Q: What chemical problem does this site on KaiB, a bacterial circadian clock protein, pose for a nanobody?

A: Much of it is greasy. KaiB's V45, L46, L47, L49 and L53 offer few hydrogen-bonding handles, yet polar D44, S48 and E50 lie among them, and a nearby loop exposes backbone at L58 and T60. A binder must cover hydrocarbon without stranding polar groups. All structures and binding outcomes here come from computation, not measurement.

Q: Here are the sequences, each numbered sequentially rather than by an antibody scheme.

KaiB: MNHDFVRLRLYVAGDSPNSQQARKNLQAFCEKHLVGCHVLEIVDVLLSLEQALEDGILMTPALVILSASPLRTVIGTLSDPQVVLNALQLAGIER

Starting nanobody: QVQLVESGGGSVQAGGSLRLSCAASGNTDSIYAMGWFRQGPGKEREGVASIALSDDETYYTDSVKGRFTISQDNAKNTIYLQMNSLKPEDTAMYFCAGLVIQSKNSLYSILILYWGRGTQVTVSS

Co-folded model of the target and the binder:
Amino acid sequence: MNHDFVRLRLYVAGDSPNSQQARKNLQAFCEKHLVGCHVLEIVDVLLSLEQALEDGILMTPALVILSASPLRTVIGTLSDPQVVLNALQLAGIER
Amino acid sequence: QVQLVESGGGSVQAGGSLRLSCAASGNTDSIYAMGWFRQGPGKEREGVASIALSDDETYYTDSVKGRFTISQDNAKNTIYLQMNSLKPEDTAMYFCAGLVIQSKNSLYSILILYWGRGTQVTVSS
């Protein structure tokens, strides 16, 4: 189990509608597909301008699969869970 | 569409204080966060402090915590950086930055970062 932990970061912009939708969708995704096997960090770009700039985030919401090498990013509300599943599969993370 | 003008820089001896101001003009309703960055001689630009304009939530880099305070005056579209207990290593050009967020569609928003021209802060030992 320690080798299978998925580290995820979701960049959001405050309470914007698409950011709120992505939070809901990602939480549901993690509860269904990654139970006990994930760490999720939410970064609000309104609070961390430097972190957003350093990470090259130009759009929100943005999900970064930190466990991937190279890093993989999914832009948008994450309403289709298959998009996230495909990104995890491409990163070599089986669930 | 957004202009940022810094002021308040200058020279001060170590241990002194300065207060920087950054006034925003133009399409200021679209600015969601503002902050301060600095660039010392021969160094990369680094973040110093930021503030979310809707709720005054703040962030500081570790090297300035307890010494610097960011604040805003929404009526004037202005943010401030109160810099106390200044050290020679705080010497830098200080830049104001403003984050504009534009909803592109229901799926995502685009982030645009606007910069001021900077104001020099020099701290002598």

What do S109T, L111S and L113I do in the binder's CDR3? S109 hydrogen-bonds to KaiB's N18 and T60 backbone, L111 lies against its V45, I57, L58 and T60, and L113 against its L53.

A: This variant comes out far behind in the prediction, with no reliable pose. Serine cannot fill leucine's hydrophobic space at 111, a plausible cause, though the swaps are not separated.

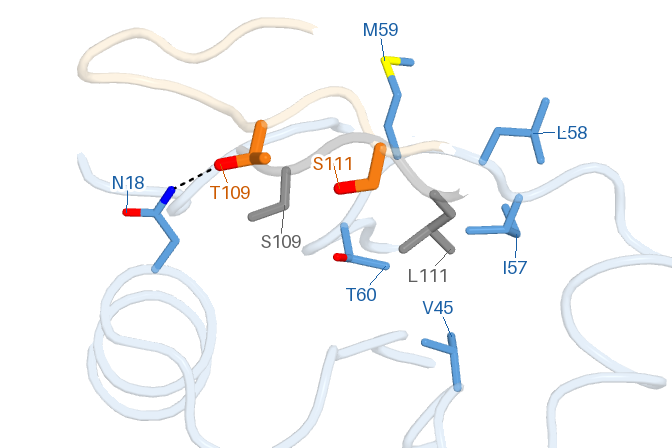
L111S and S109T near KaiB's N18, V45, L58 and T60, with old side chains gray, new ones orange and target residues blue. Dashes in these pictures mark polar contacts in a single prediction; the text goes by what most predictions agree on, which may be fewer bonds.

Q: From the same starting contacts, what about S109N with L113W?

A: The pair is expected to enhance affinity and becomes the baseline. N109 keeps serine's bonds and adds a side-chain hydrogen bond to KaiB's T60, while W113 spans KaiB's L49 and L53. Longer polar reach and a broader hydrophobic face could both contribute.

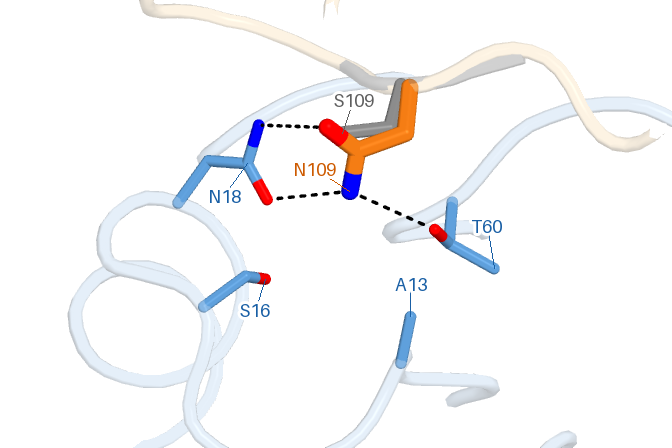
S109N beside KaiB's S16, N18 and T60.

Q: How do Y32M, A33L and I110H fare? In CDR1, Y32 rests on KaiB's L46 and A33 on its L46 and L49; in CDR3, I110 grazes its L58 and M59.

A: They are predicted to be strongly deleterious. L33 keeps alanine's partners and H110 meets KaiB's M59, but M32 nearly leaves L46, and N109 loses its side-chain bond to T60. Losing the aromatic cover, or crowding position 33, may be responsible.

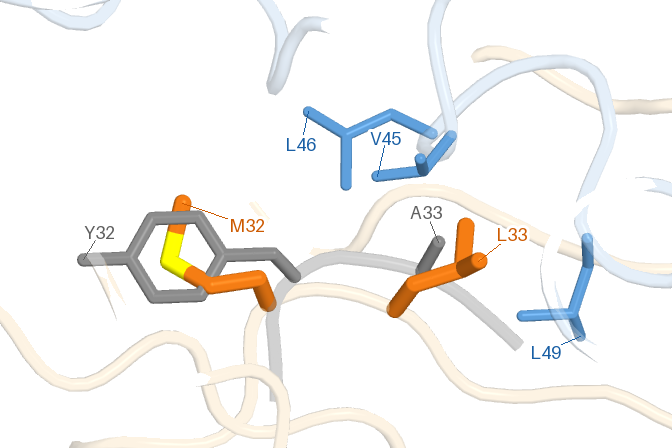
A33L and Y32M near KaiB's V45, L46 and L49.

Q: And I101R, S106A and W113N in CDR3? I101 sits on KaiB's L46, S106 skims its N18 and T77, and W113 covers its L49 and L53.

A: A large drop in affinity is predicted, and no dependable pose emerges. Charged and polar groups replace side chains that covered leucines, probably a poor exchange.

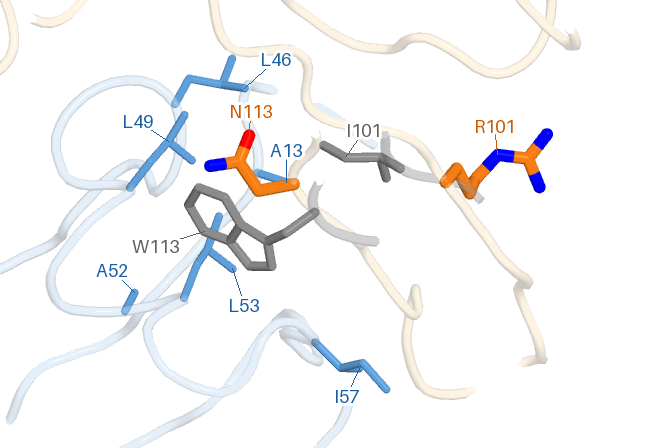
W113N and I101R near KaiB's L46, L49 and L53.

Q: What about S106A, N109L and I110G? N109 bonds to KaiB's N18 and T60, while its two companions make only glancing contact.

A: The prediction puts this variant far behind. L109 keeps the backbone bond, but its side chain cannot hydrogen-bond. The binder's I101 also leaves KaiB's L46, and L111 leaves V45 and T60, despite gains elsewhere. Glycine may loosen the loop.

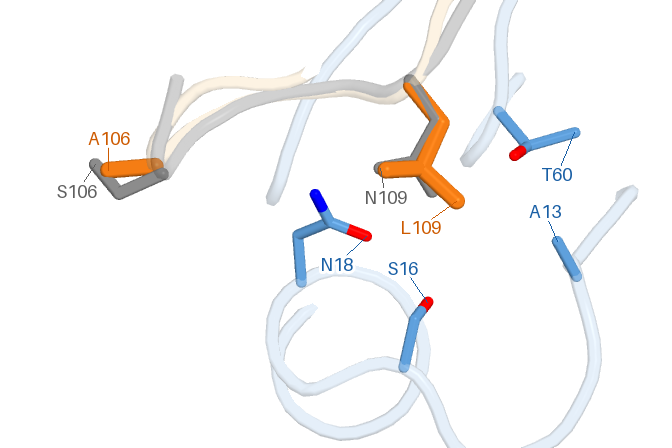
N109L and S106A near KaiB's S16, N18 and T60.

Q: Suppose the swaps are Y32N, S106N and N109R, replacing the ring on KaiB's L46, a marginal serine, and the asparagine bonded to KaiB's N18 and T60.

A: They are expected to reduce affinity. R109 keeps the backbone pairing but redirects its side chain to KaiB's A13 backbone, and N32 hardly reaches L46. The new bond apparently does not repay the losses.

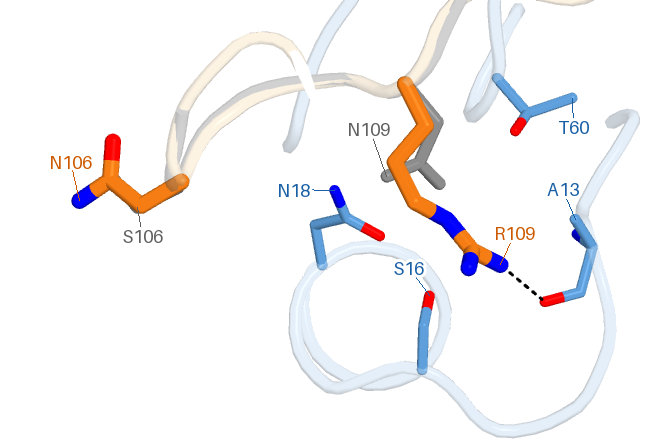
N109R and S106N near KaiB's A13, N18 and T60.

Q: What of A52K and E57S in CDR2, with I101L? The binder's A52 brushes KaiB's L46 and L47, E57 leans on L47, and I101 on L46.

A: This variant comes out ahead in the prediction and is the new baseline. K52 forms a salt bridge with KaiB's D44 and lies along L46 and L47; lysine's charged tip and hydrocarbon stem seem suited to that mixed surface. L101 touches KaiB's A13 as well as L46. S57 mostly withdraws and N109 loses its side-chain bonds, so those bonds appear dispensable.

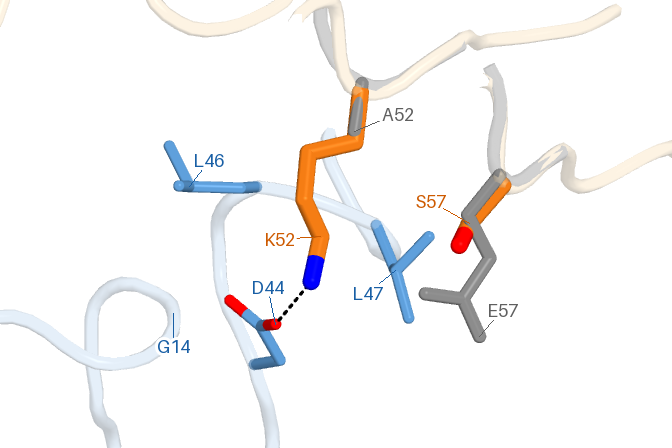
A52K and E57S near KaiB's D44, L46 and L47.

Q: How about S57N, T58L and N105L? The first two positions, in CDR2, skim KaiB's L47, and the third, in CDR3, skims its N18.

A: The predicted effect is neutral, so the baseline stays. N57 settles against KaiB's L47 and N109 regains its side-chain bond to T60, but neither new leucine finds a steady partner. These positions are probably peripheral.

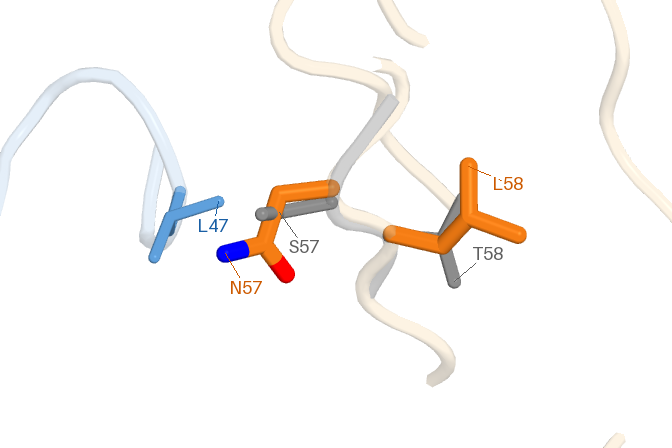
S57N and T58L beside KaiB's L47.

Q: What happens with A33I, M34F and S106N? A33 contacts KaiB's L46, its CDR1 neighbor M34 grazes L49, and S106 is marginal.

A: Predicted affinity falls sharply. I33 reaches KaiB's L46 and L49, F34 has no stable contact, and N109 recovers its side-chain bonds. However, the binder's S50 loses its hold on L47 and L49, and the K52 salt bridge breaks. Extra bulk in CDR1 may displace CDR2.

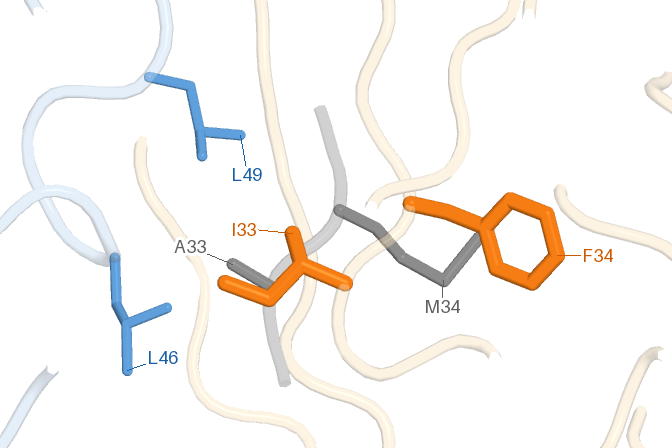
A33I and M34F near KaiB's L46 and L49.

Q: And G35S, I110V and L111I? G35 in CDR1 and I110 only brush the target, whereas L111 nestles among KaiB's V45, I57, L58 and T60.

A: The set is predicted to be highly deleterious, and the pose shifts. S35 bonds to KaiB's L46 backbone, but I111 loses V45 and I57, and the binder's framework F37 leaves E50 and L53. Isoleucine branches nearer the backbone than leucine and may fit this hollow poorly.

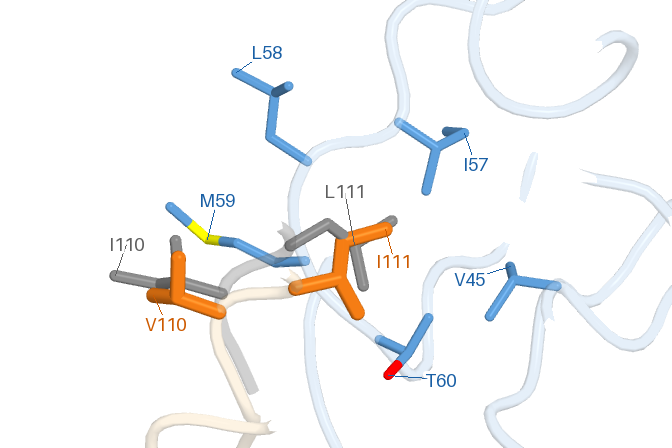
L111I and I110V near KaiB's V45, I57, L58 and T60.

Q: What do G35A, L99M and N109D do? G35 grazes KaiB's L49, L99 in CDR3 touches V45 and L49, and N109 pairs with the T60 backbone.

A: They come out well behind in the prediction. D109 gains a hydrogen bond to KaiB's S16, but M99 and F37 both lose L49, and the binder's A33 loses L46. Poorer coverage of those leucines likely outweighs the polar gains.

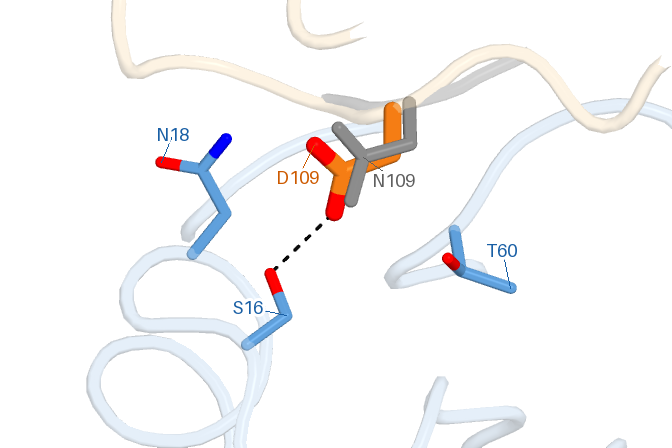
N109D beside KaiB's S16, N18 and T60.

Q: Consider K52N with L99S. K52 engages KaiB's D44, L46 and L47, and L99 its V45 and L49.

A: These swaps are expected to reduce affinity greatly. Both new residues scarcely reach the target, the salt bridge goes, and L101 slips off KaiB's L46. Short polar side chains presumably leave the hydrophobic patch uncovered.

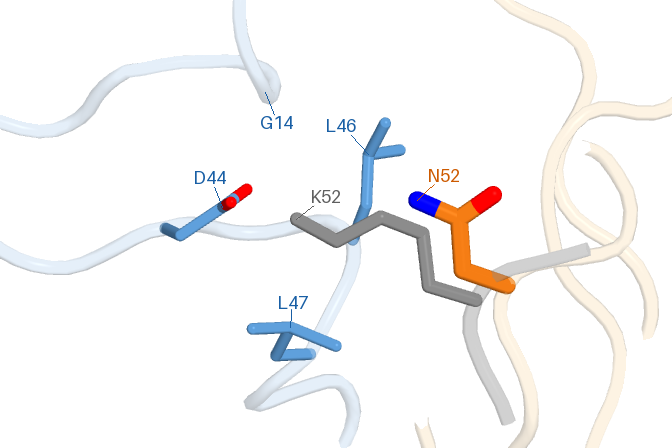
K52N near KaiB's D44, L46 and L47.

Q: How do Y108N, N109S and W113D fare? In CDR3, Y108 lies on KaiB's M59 and I75, N109 pairs with T60, and W113 covers L49 and L53.

A: The variant lands far behind in the prediction, without a trustworthy pose. Two aromatic rings disappear from hydrophobic surfaces, and burying aspartate against leucines would probably be costly.

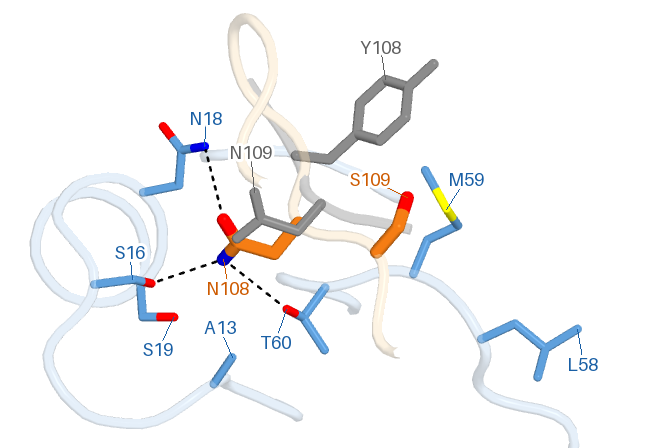
Y108N and N109S near KaiB's N18, M59 and T60.

Q: What about K52A and W113L, replacing the lysine at KaiB's D44 and the tryptophan over its L49 and L53?

A: A strongly deleterious effect is predicted. Alanine cannot form the salt bridge, and L113 retains only KaiB's L53. The binder's F37 and L101 also lose L53 and L46, respectively. Either shortening could explain the result.

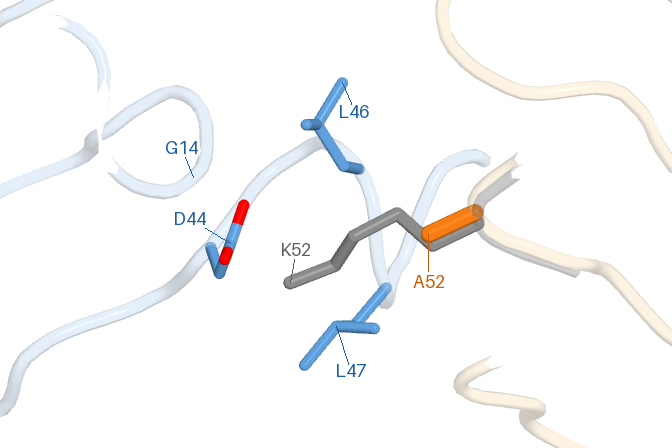
K52A near KaiB's D44, L46 and L47.

Q: And S50T, L107K and I110A? S50 in CDR2 bonds to KaiB's L47 backbone and touches L49. L107 in CDR3 skims KaiB's N18, P61, G76 and T77, and I110 its L58 and M59.

A: Expected affinity is much reduced. K107 and A110 stay marginal, while T50 switches to KaiB's L46. The binder's framework loses contacts: F37 with E50 and L53, and G47 its backbone bond to E50. Threonine's extra methyl may nudge this face out of register.

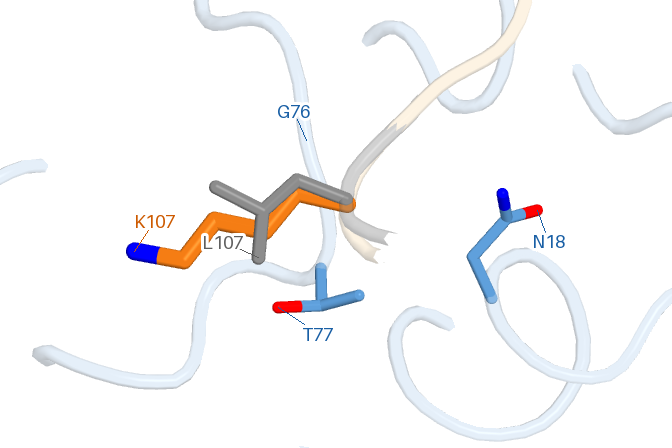
L107K near KaiB's N18, G76 and T77.

Q: What follows from N109S with W113L? N109 holds KaiB's T60 backbone, and W113 its L49 and L53.

A: Restoring these starting residues puts the design far behind in the prediction. S109 bonds to KaiB's N18 and L113 still touches both leucines, yet the binder's S50 loses L47 and L49, and F37 loses E50. Tryptophan's bulk may support the surrounding fit, though it is never changed alone.

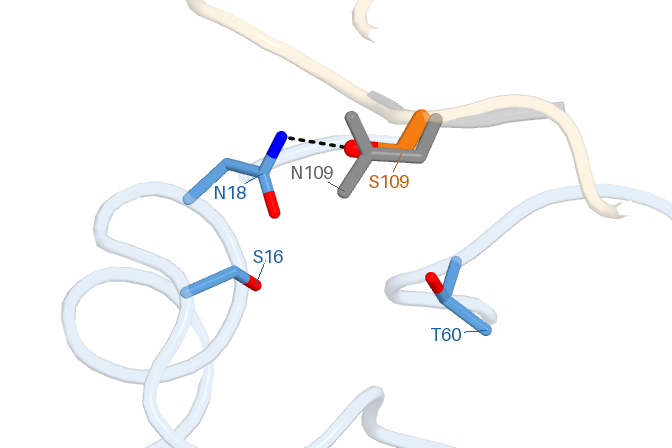
N109S beside KaiB's S16, N18 and T60.

Q: How about Y59R, S106P and L107V? Y59 in CDR2 grazes KaiB's L47, and the other two lie loosely near its N18 and T77.

A: They are predicted to be beneficial and are carried forward. R59 hydrogen-bonds to KaiB's S48, and V107 fits against G76, where the lack of a side chain allows close approach. P106 remains marginal but might stiffen the loop. The credit cannot be divided.

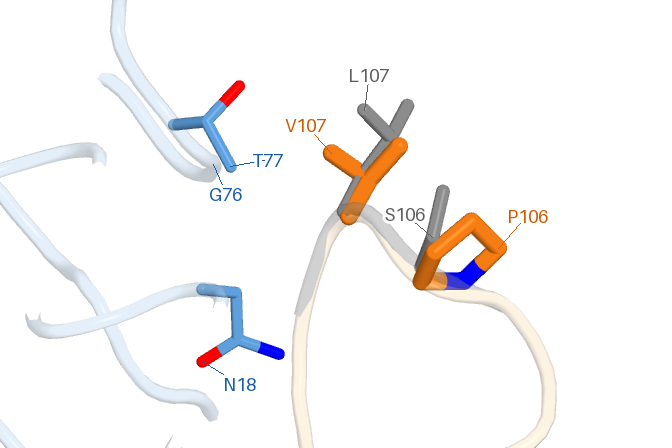
L107V and S106P near KaiB's N18, G76 and T77.

Q: Which design is best overall?

A: That one, with a confidently modelled interface and a large predicted lead over the start. It carries A52K, E57S, Y59R, I101L, S106P, L107V, S109N and L113W.

Final nanobody: QVQLVESGGGSVQAGGSLRLSCAASGNTDSIYAMGWFRQGPGKEREGVASIKLSDDSTRYTDSVKGRFTISQDNAKNTIYLQMNSLKPEDTAMYFCAGLVLQSKNPVYNILIWYWGRGTQVTVSS

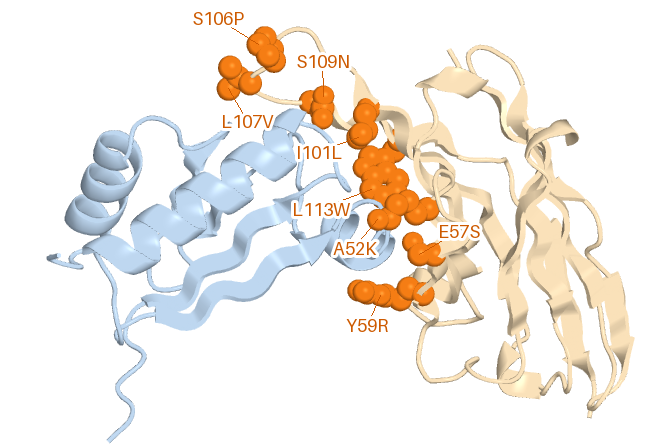
The final complex, with KaiB pale blue, the binder pale orange and side chains that differ from the start as orange spheres.

Q: So what does this target want from a binder?

A: The predictions favor broad hydrophobic cover: Y32 and L101 on KaiB's L46, L99 on its V45 and L49, and F37, W113 and W115 around its L53. In CDR3, they favor Y108 against KaiB's M59 and I75, compact V107 at its G76, and leucine at 111, with the backbones of 109 and 111 paired to KaiB's T60 and L58. Asparagine is preferred at 109, though its side-chain bonds come and go. Long, positive side chains suit the polar spots, with K52 at KaiB's D44 and R59 at its S48.

Because the swaps come in groups, individual preferences remain inferences. The predictions disfavor added bulk at binder positions 33, 35 and 50, and small or polar replacements at 32, 99, 108, 111 and 113. Above all, they disfavor new hydrogen bonds gained at the expense of covering KaiB's leucines.